# Reading a minibinder interface on cyanobacterial thioredoxin

The surface this minibinder covered on thioredoxin from Cyanobacteriota consisted of a short helix and its neighboring loops. It offered a hydrophobic patch, exposed backbone, and a rim of acidic side chains and an arginine.

Target sequence: MSASTFPQGRPAFEQLKSDSNKLILVEVSAPHCSSCDTLRPILHQLATEQNGNFDLVEIDMTEEPDLAIDLGIRSVPTVVLFKDGQLLEKIVGLKPKKLYIETIQKWVR

Starting binder, 68 residues: NSFEEFLEELDLDEAAYRRLPPVYQLTIKFVYRRLVRAGDLSPESIARFRDMVERFIRLELEEEAAQA

Folding the sequences together gives this model.
Amino acid sequence: MSASTFPQGRPAFEQLKSDSNKLILVEVSAPHCSSCDTLRPILHQLATEQNGNFDLVEIDMTEEPDLAIDLGIRSVPTVVLFKDGQLLEKIVGLKPKKLYIETIQKWVR
Amino acid sequence: NSFEEFLEELDLDEAAYRRLPPVYQLTIKFVYRRLVRAGDLSPESIARFRDMVERFIRLELEEEAAQA
């Protein structure tokens, strides 16, 4: 069974924002980023384990430069949390899995 | 055409580009490479590229001013 791919790009992000008030995690990455490659499976696992608590969207900054500018991204990886159309936090850099869990739980109710 | 010459031809500030965060520099270079590979040097595509670069530079200048 091939692994499913999480939503990618600005259209997916905009659709999730318009369709739901659920917490959205936006993973912003770029090519040639080893810490991005490390973070991606961690976030995939969390999205699967916490089924329904948040949506995950993957953004390649080099393919979506306008979105990265809009979000104020200055380094990768960066995880941006949105809920109800509002930017809540940015988690800059690769952090321990526990930090992502705690941050998600802060904004999920 | 080299990336640096392209910036100069568009009257974009290379020194400002070099001061950008590394990921901004990478992003701009990747977009440039895609334009060149596609042969998409239309005035519209060049204008969008120029606008993107200027927006990255402006964002960095605003960030620097906010930290001053």
């Amino acid at each position: 069974m091939s692994a499913s791919t999480f939503p990618q790009g600005r259209p997916a992000f905009e659709q999730l924002k318009s369709d739901s008030n659920k917490l959205i995690l936006v993973e912003v990455s770029a090519p040639h980023c080893s810490s991005c490659d490390t973070l991606r499976p961690i976030l995939h696992q969390l999205a699967t384990e916490q089924n329904g608590n948040f949506d995950l969207v993957e953004i390649d900054m080099t393919e979506e430069p306008d979105l990265a500018i809009d979000l104020g991204i200055r380094s990768v990886p960066t995880v941006v949390l949105f809920k109800d159309g509002q930017l809540l936090e940015k988690i800059v850099g690769l952090k321990p899995k526990k930090l992502y869990i705690e941050t998600i739980q802060k904004w999920v109710r | 055409n080299s990336f640096e010459e392209f910036l100069e031809e568009l009257d974009l500030d290379e020194a400002a580009y070099r001061r950008l965060p590394p990921v901004y520099q990478l992003t701009i270079k990747f977009v440039y490479r895609r334009l060149v590979r596609a042969g998409d040097l239309s005035p519209e595509s060049i204008a969008r590229f120029r606008d993107m670069v200027e927006r990255f530079i402006r964002l960095e200048l605003e960030e620097e001013a906010a930290q001053a």

Binder helices 3 and 4 lay across target M61, P65 and I69, reaching the charges of target D66, D70 and R74. All structures and binding outcomes here were computed predictions, with no experimental measurements behind them. Each mutant was built from the running best and compared with it.

## Mutant 1

V23Y, Y24W and E63D came first. Binder V23 had touched target M61, S75 and V76; Y24, target M61, I73 and R74; and E63, target R74. Predicted binding went down against the starting design.

Y23 hydrogen-bonded to the target's H32 backbone, W24 reached target P65 and I69, and D63 paired with target R74. Binder F56 lost target M61 and P65, so the larger rings may have crowded it out.

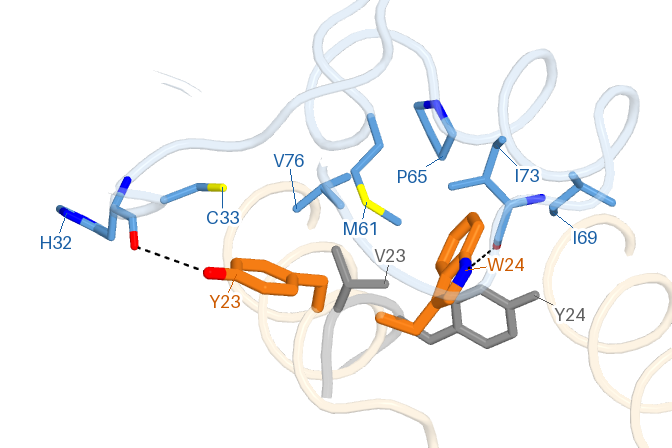
V23Y and Y24W near target H32, M61, P65 and I69, with old side chains gray, new ones orange and target residues blue. Throughout, dashed lines are the polar contacts of just the one model drawn; some don't hold up in repeat predictions, and the text doesn't count them.

## Mutant 2

R55F, F56W and E60V changed helix 4. R55 had formed salt bridges with target D66 and D70, F56 had covered the hydrophobic patch, and E60 had paired with target R74. Carrying these mutations, the binder was predicted to attach far less firmly.

W56 still covered the patch and F55 touched target I69, but V60 made no lasting contact. Losing the salt bridges was the likeliest cost.

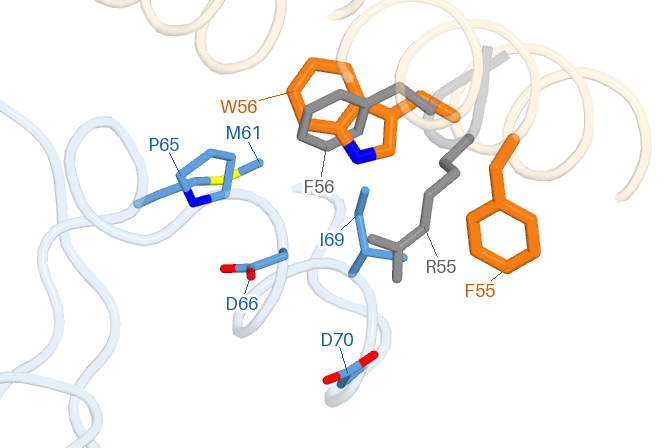
F56W and R55F beside target M61, P65, D66, I69 and D70.

## Mutant 3

Y24N and F30V removed two rings: Y24 had rested against target M61, I73 and R74, and F30 against target P31, H32 and T62. The predicted effect on binding was favorable, and this became the running best.

N24 kept the hydrogen bond to the target's I73 backbone, and V30 kept target T62. Binder P21 gained target R74, while binder L59 shifted from target I69 to G72. Less bulk may have let the binder settle against that loop, though neither mutation was tested alone.

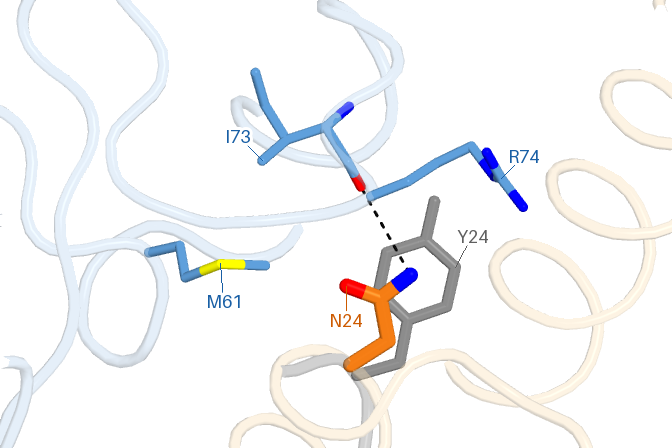
Y24N with target M61, I73 and R74.

## Mutant 4

V23E and R55I replaced the valine against target M61, S75 and V76 and the arginine bridging target D66 and D70. Computed binding fell far below the running best.

No reliable bound arrangement emerged. Burying a carboxylate at a largely nonpolar spot and removing salt bridges could each have hurt.

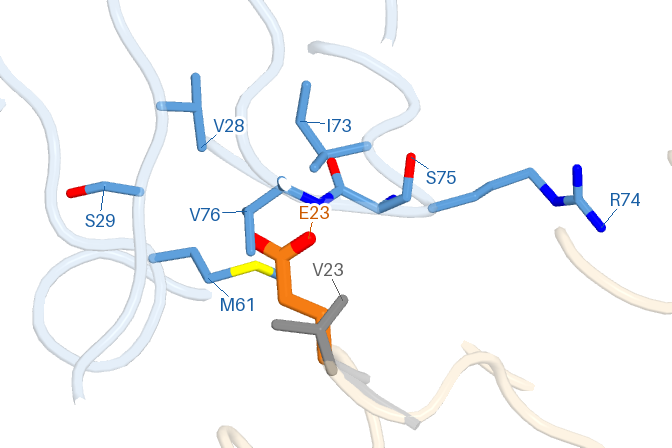
V23E overlaid on the earlier design's pose, near target M61, S75 and V76.

## Mutant 5

P21Q, L59Y and E60W surrounded one target loop, where P21 and E60 had met target R74 and L59 had touched target G72. This mutant was expected to hold on much less firmly.

Its placement was too uncertain to read contacts from. Tryptophan could not replace glutamate's charge, and two large rings may have fitted poorly.

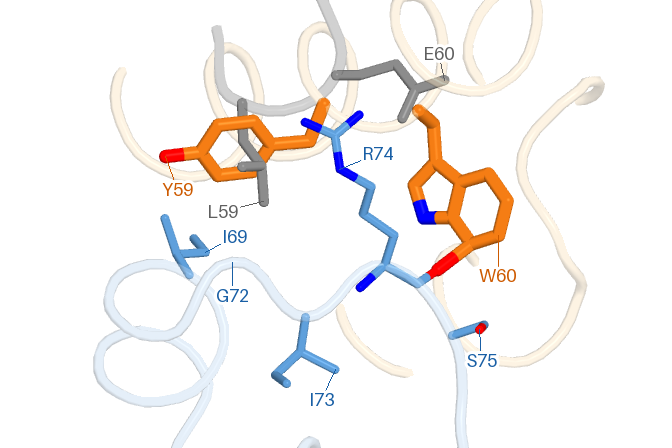
L59Y and E60W beside target I69, G72 and R74.

## Mutant 6

R55A, E60F and E63F removed the binder's charges facing target D66 and D70 (R55) and target R74 (E60 and E63). The prediction for binding was strongly unfavorable.

The binder had no well-defined position. As in mutant 2, the charged rim seemed to need complementary charges more than added hydrophobic surface.

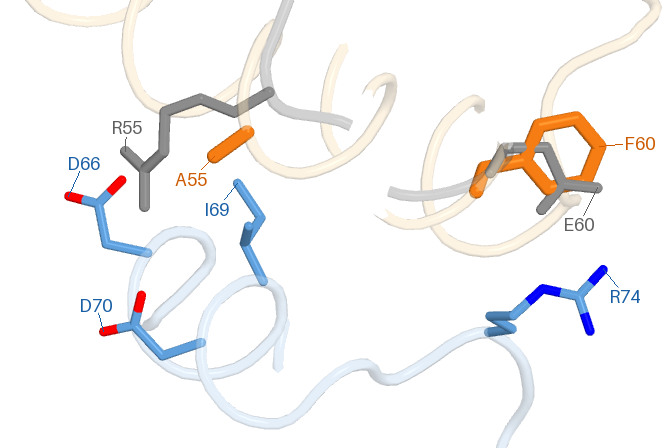
R55A and E60F overlaid on the earlier design's pose, with target D66, D70 and R74.

## Mutant 7

L26M and F56Q changed a leucine that had grazed target P31 and the ring covering target M61, P65 and I69. Modelled binding dropped steeply.

No dependable complex was available to inspect. F56Q was the likelier cause, since a polar amide is a poor partner for a hydrophobic patch.

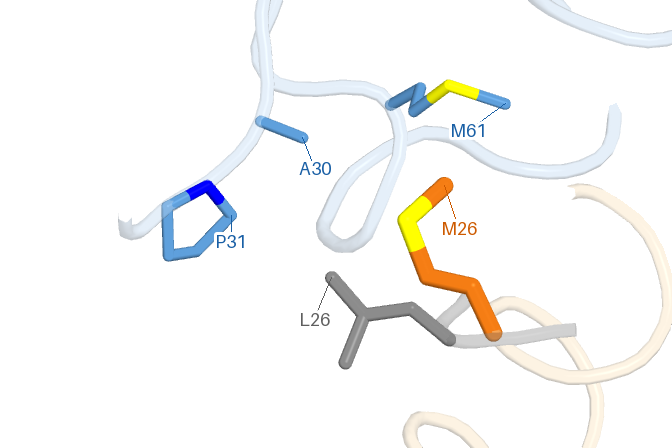
L26M overlaid on the earlier design's pose, near target A30, P31 and M61.

## Mutant 8

L35M and Q67A were peripheral: L35 had made no consistent contact, and Q67 had only brushed target R74. The binder was predicted to attach about as firmly as before, and neither mutation was kept.

Neither new side chain engaged the target, which probably explained the indifference.

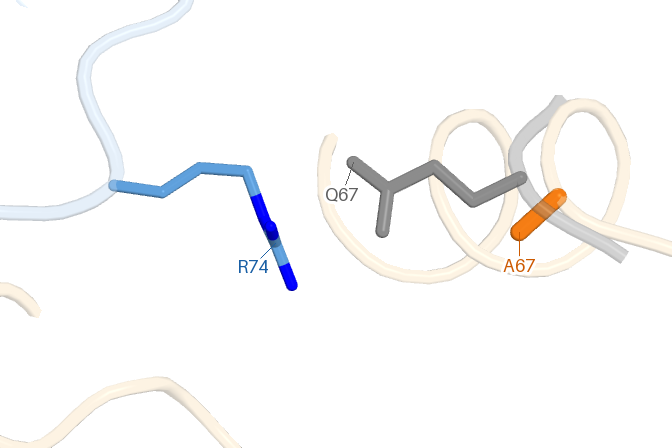
Q67A with target R74.

## Mutant 9

P21N and L59I altered the loop proline against target R74 and the leucine against target G72. The computed effect on binding was strongly unfavorable.

Without a trustworthy pose, contacts could not explain this. Proline may have kept its loop in shape, and a β-branched isoleucine may have suited the helix less well than leucine.

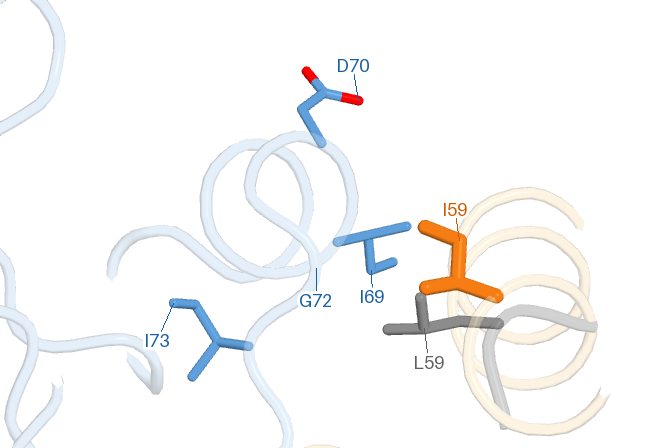
L59I overlaid on the earlier design's pose, near target I69 and G72.

## Mutant 10

N24W and R55W replaced the asparagine bonded to the target's I73 backbone and the arginine paired with target D66 and D70. Predicted binding was far below the running best.

W24 kept the backbone bond and reached the hydrophobic patch, but W55 found no stable partner. Binder P21 lost target R74, and binder T27 lost target M61 and P65. The new packing apparently could not repay those losses and the missing salt bridges.

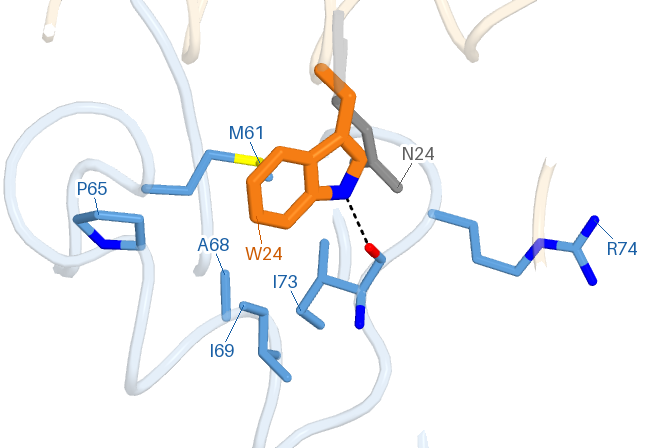
N24W among target M61, P65, I69 and I73.

## Mutant 11

F56Q, E60W and E63T changed the binder's ring on the hydrophobic patch and its two glutamates beside target R74. With them, the binder was expected to attach far more weakly.

The bound geometry was unresolved. Giving up nonpolar packing and a salt bridge together was a plausible cause.

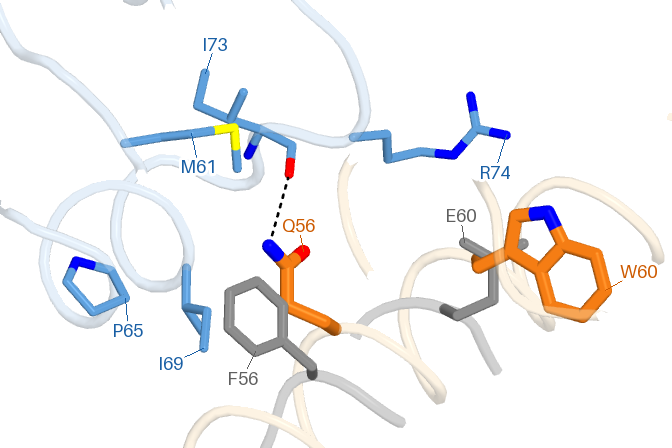
F56Q and E60W with target M61, P65, I69 and R74.

## Mutant 12

L26Y, E63A and A68Q came together. Binder L26 had skimmed target P31, binder E63 had leaned on target R74, and binder A68 had no regular partner. The predicted effect was favorable, and all three were carried into the new running best.

Y26 packed against target T62, A63 still touched target R74, and Q68 stayed free, while binder T27 lost target P65. The tyrosine's contact or alanine's helix preference may have helped, but their shares could not be separated.

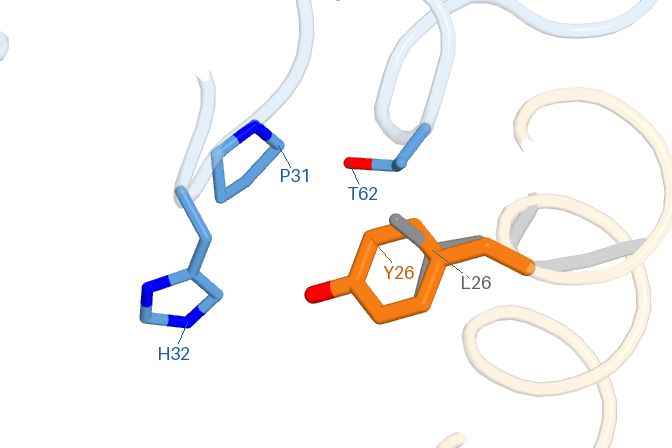
L26Y beside target P31, H32 and T62.

## Mutant 13

V23W, R34Y and F56I spanned the interface. V23 had met target M61, S75 and V76, R34 had hydrogen-bonded to target T62 and paired with target E63, and F56 had covered the patch. Computed binding went sharply down.

No convincing pose remained. Crowding at binder position 23, lost polar bonds at 34 and thinner packing at 56 were all possible reasons.

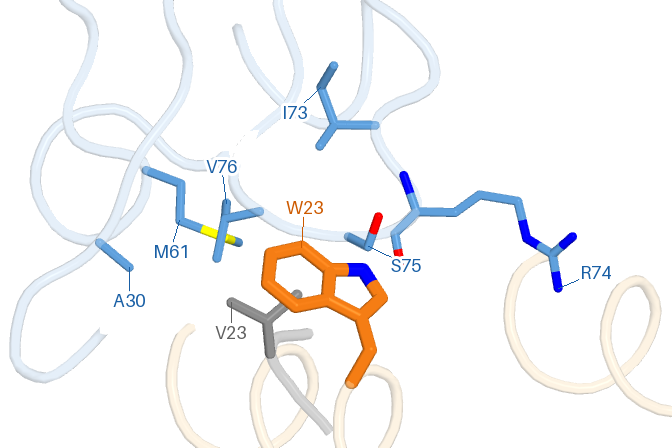
V23W near target M61, S75 and V76.

## Mutant 14

N24Y and Q67W put rings where N24 had bonded to the target's I73 backbone and Q67 had lightly touched target R74. The binder was predicted to hold much less firmly.

Y24 kept the bond and added packing, yet binder P21 lost target R74 and binder V23 lost target S75. Since W67 made no persistent contact, suspicion fell mainly on bulk at position 24.

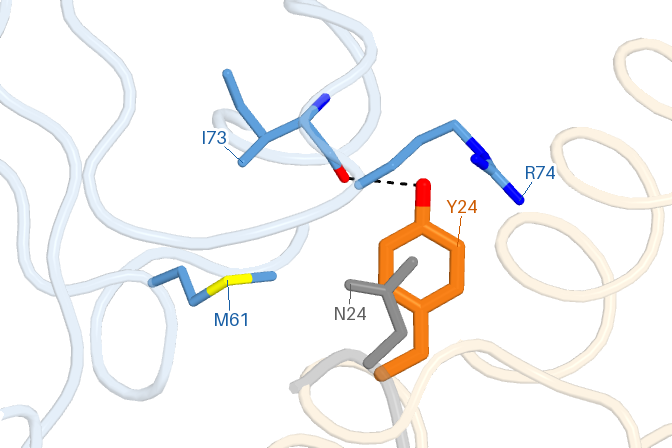
N24Y with target M61, I73 and R74.

## Mutant 15

F3L and F56M replaced two phenylalanines, F3 away from the interface and F56 on target M61, P65 and I69. The modelled effect on binding was unfavorable.

M56 retained only target I69. Binder N24 touched target M61 but lost its backbone hydrogen bond. A flexible methionine probably covered the patch less well than a ring, although F3L could have affected the fold.

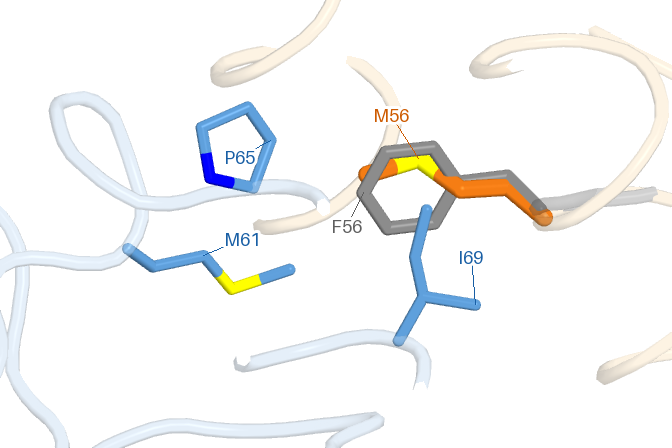
F56M against target M61, P65 and I69.

## Mutant 16

F6L, E8A and I46L changed residues in helices 1 and 4 that had no sustained target contact. Predicted binding was roughly level with the running best, which stayed unchanged.

The replacements also stayed off the target, and the fold apparently tolerated them.

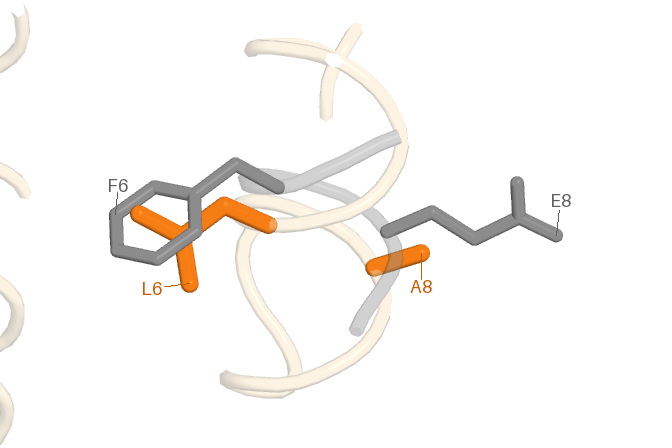
F6L and E8A, with no target residue close enough to draw.

## Mutant 17

Y26R, R55W and E60A replaced the tyrosine on target T62 and the salt-bridge partners of target D66 and R74. Carrying them, the binder was expected to attach far less firmly.

It could not be placed with confidence. The result echoed mutants 2 and 6, which removed the same two charges, though Y26R may have contributed.

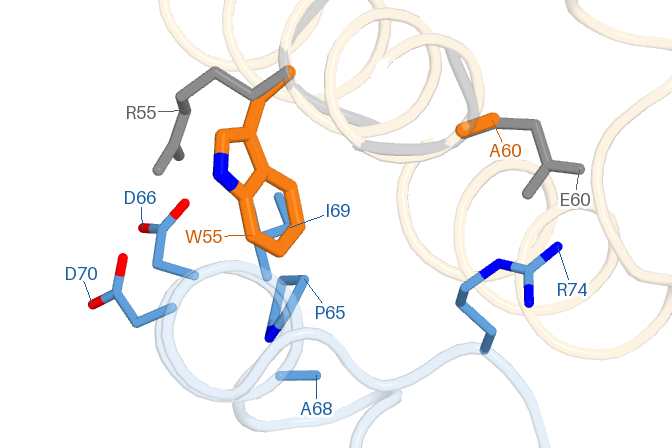
R55W and E60A overlaid on the earlier design's pose, near target D66, I69, D70 and R74.

## Mutant 18

N24Y, V30I and V31M enlarged three helix 3 residues. N24 had bonded to the target's I73 backbone, V30 had touched target T62, and V31 had grazed target T62 and P65. The prediction was strongly unfavorable.

Y24 kept the bond, I30 kept target T62, and M31 rested on target P65. However, binder P21, T27 and L59 lost target R74, M61 and G72, respectively. Added bulk again seemed to unseat neighboring contacts.

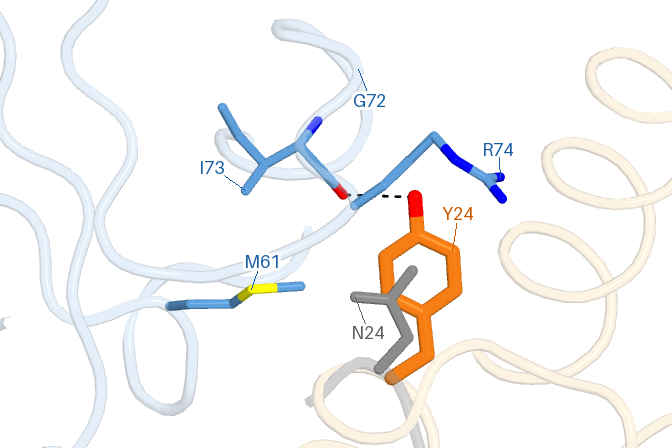
N24Y beside target M61, G72, I73 and R74.

## The overall best design

Mutant 12 was the overall best, carrying Y24N, L26Y, F30V, E63A and A68Q. Its predicted binding was far better than the starting design's, and its interface was modelled with confidence.

Final sequence: NSFEEFLEELDLDEAAYRRLPPVNQYTIKVVYRRLVRAGDLSPESIARFRDMVERFIRLELEAEAAQQ

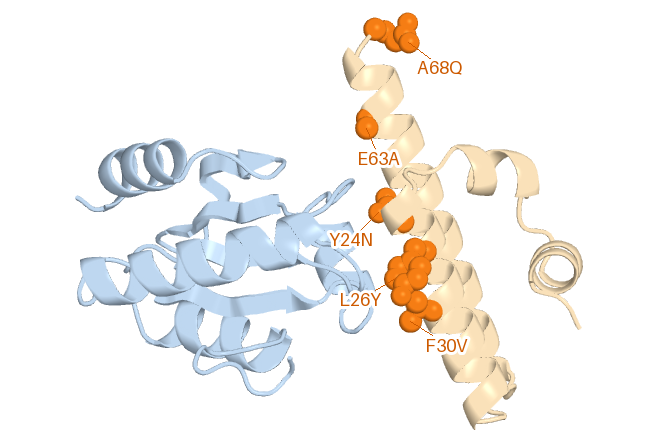
The whole final complex, with the target pale blue, the binder pale orange and side chains that differ from the start as orange spheres.

## What this target wants from a binder

Mutations always came in groups, so preferences at single positions remained inferences. The predictions favored a closely fitted nonpolar center: phenylalanine at binder position 56 over target M61, P65 and I69, supported by binder T27 and M52, and a compact valine at 23.

Around it, they favored complementary charges, with binder R55 facing target D66 and binder E60 facing target R74. Binder R34 bonded to target T62 and E63, while binder Y26 and V30 packed against that threonine. Along the target's G72 to R74 loop, the preferred arrangement was a small hydrogen-bonding asparagine at binder position 24, together with binder P21 and L59. Binder position 63 did not need a charge.

The predictions disfavored mutants with large rings at binder positions 23 or 24, a charge at 23, replacements for F56, or hydrophobic residues in place of R55 and E60. Extra contacts from a bigger side chain were a poor guide whenever several neighbors lost theirs.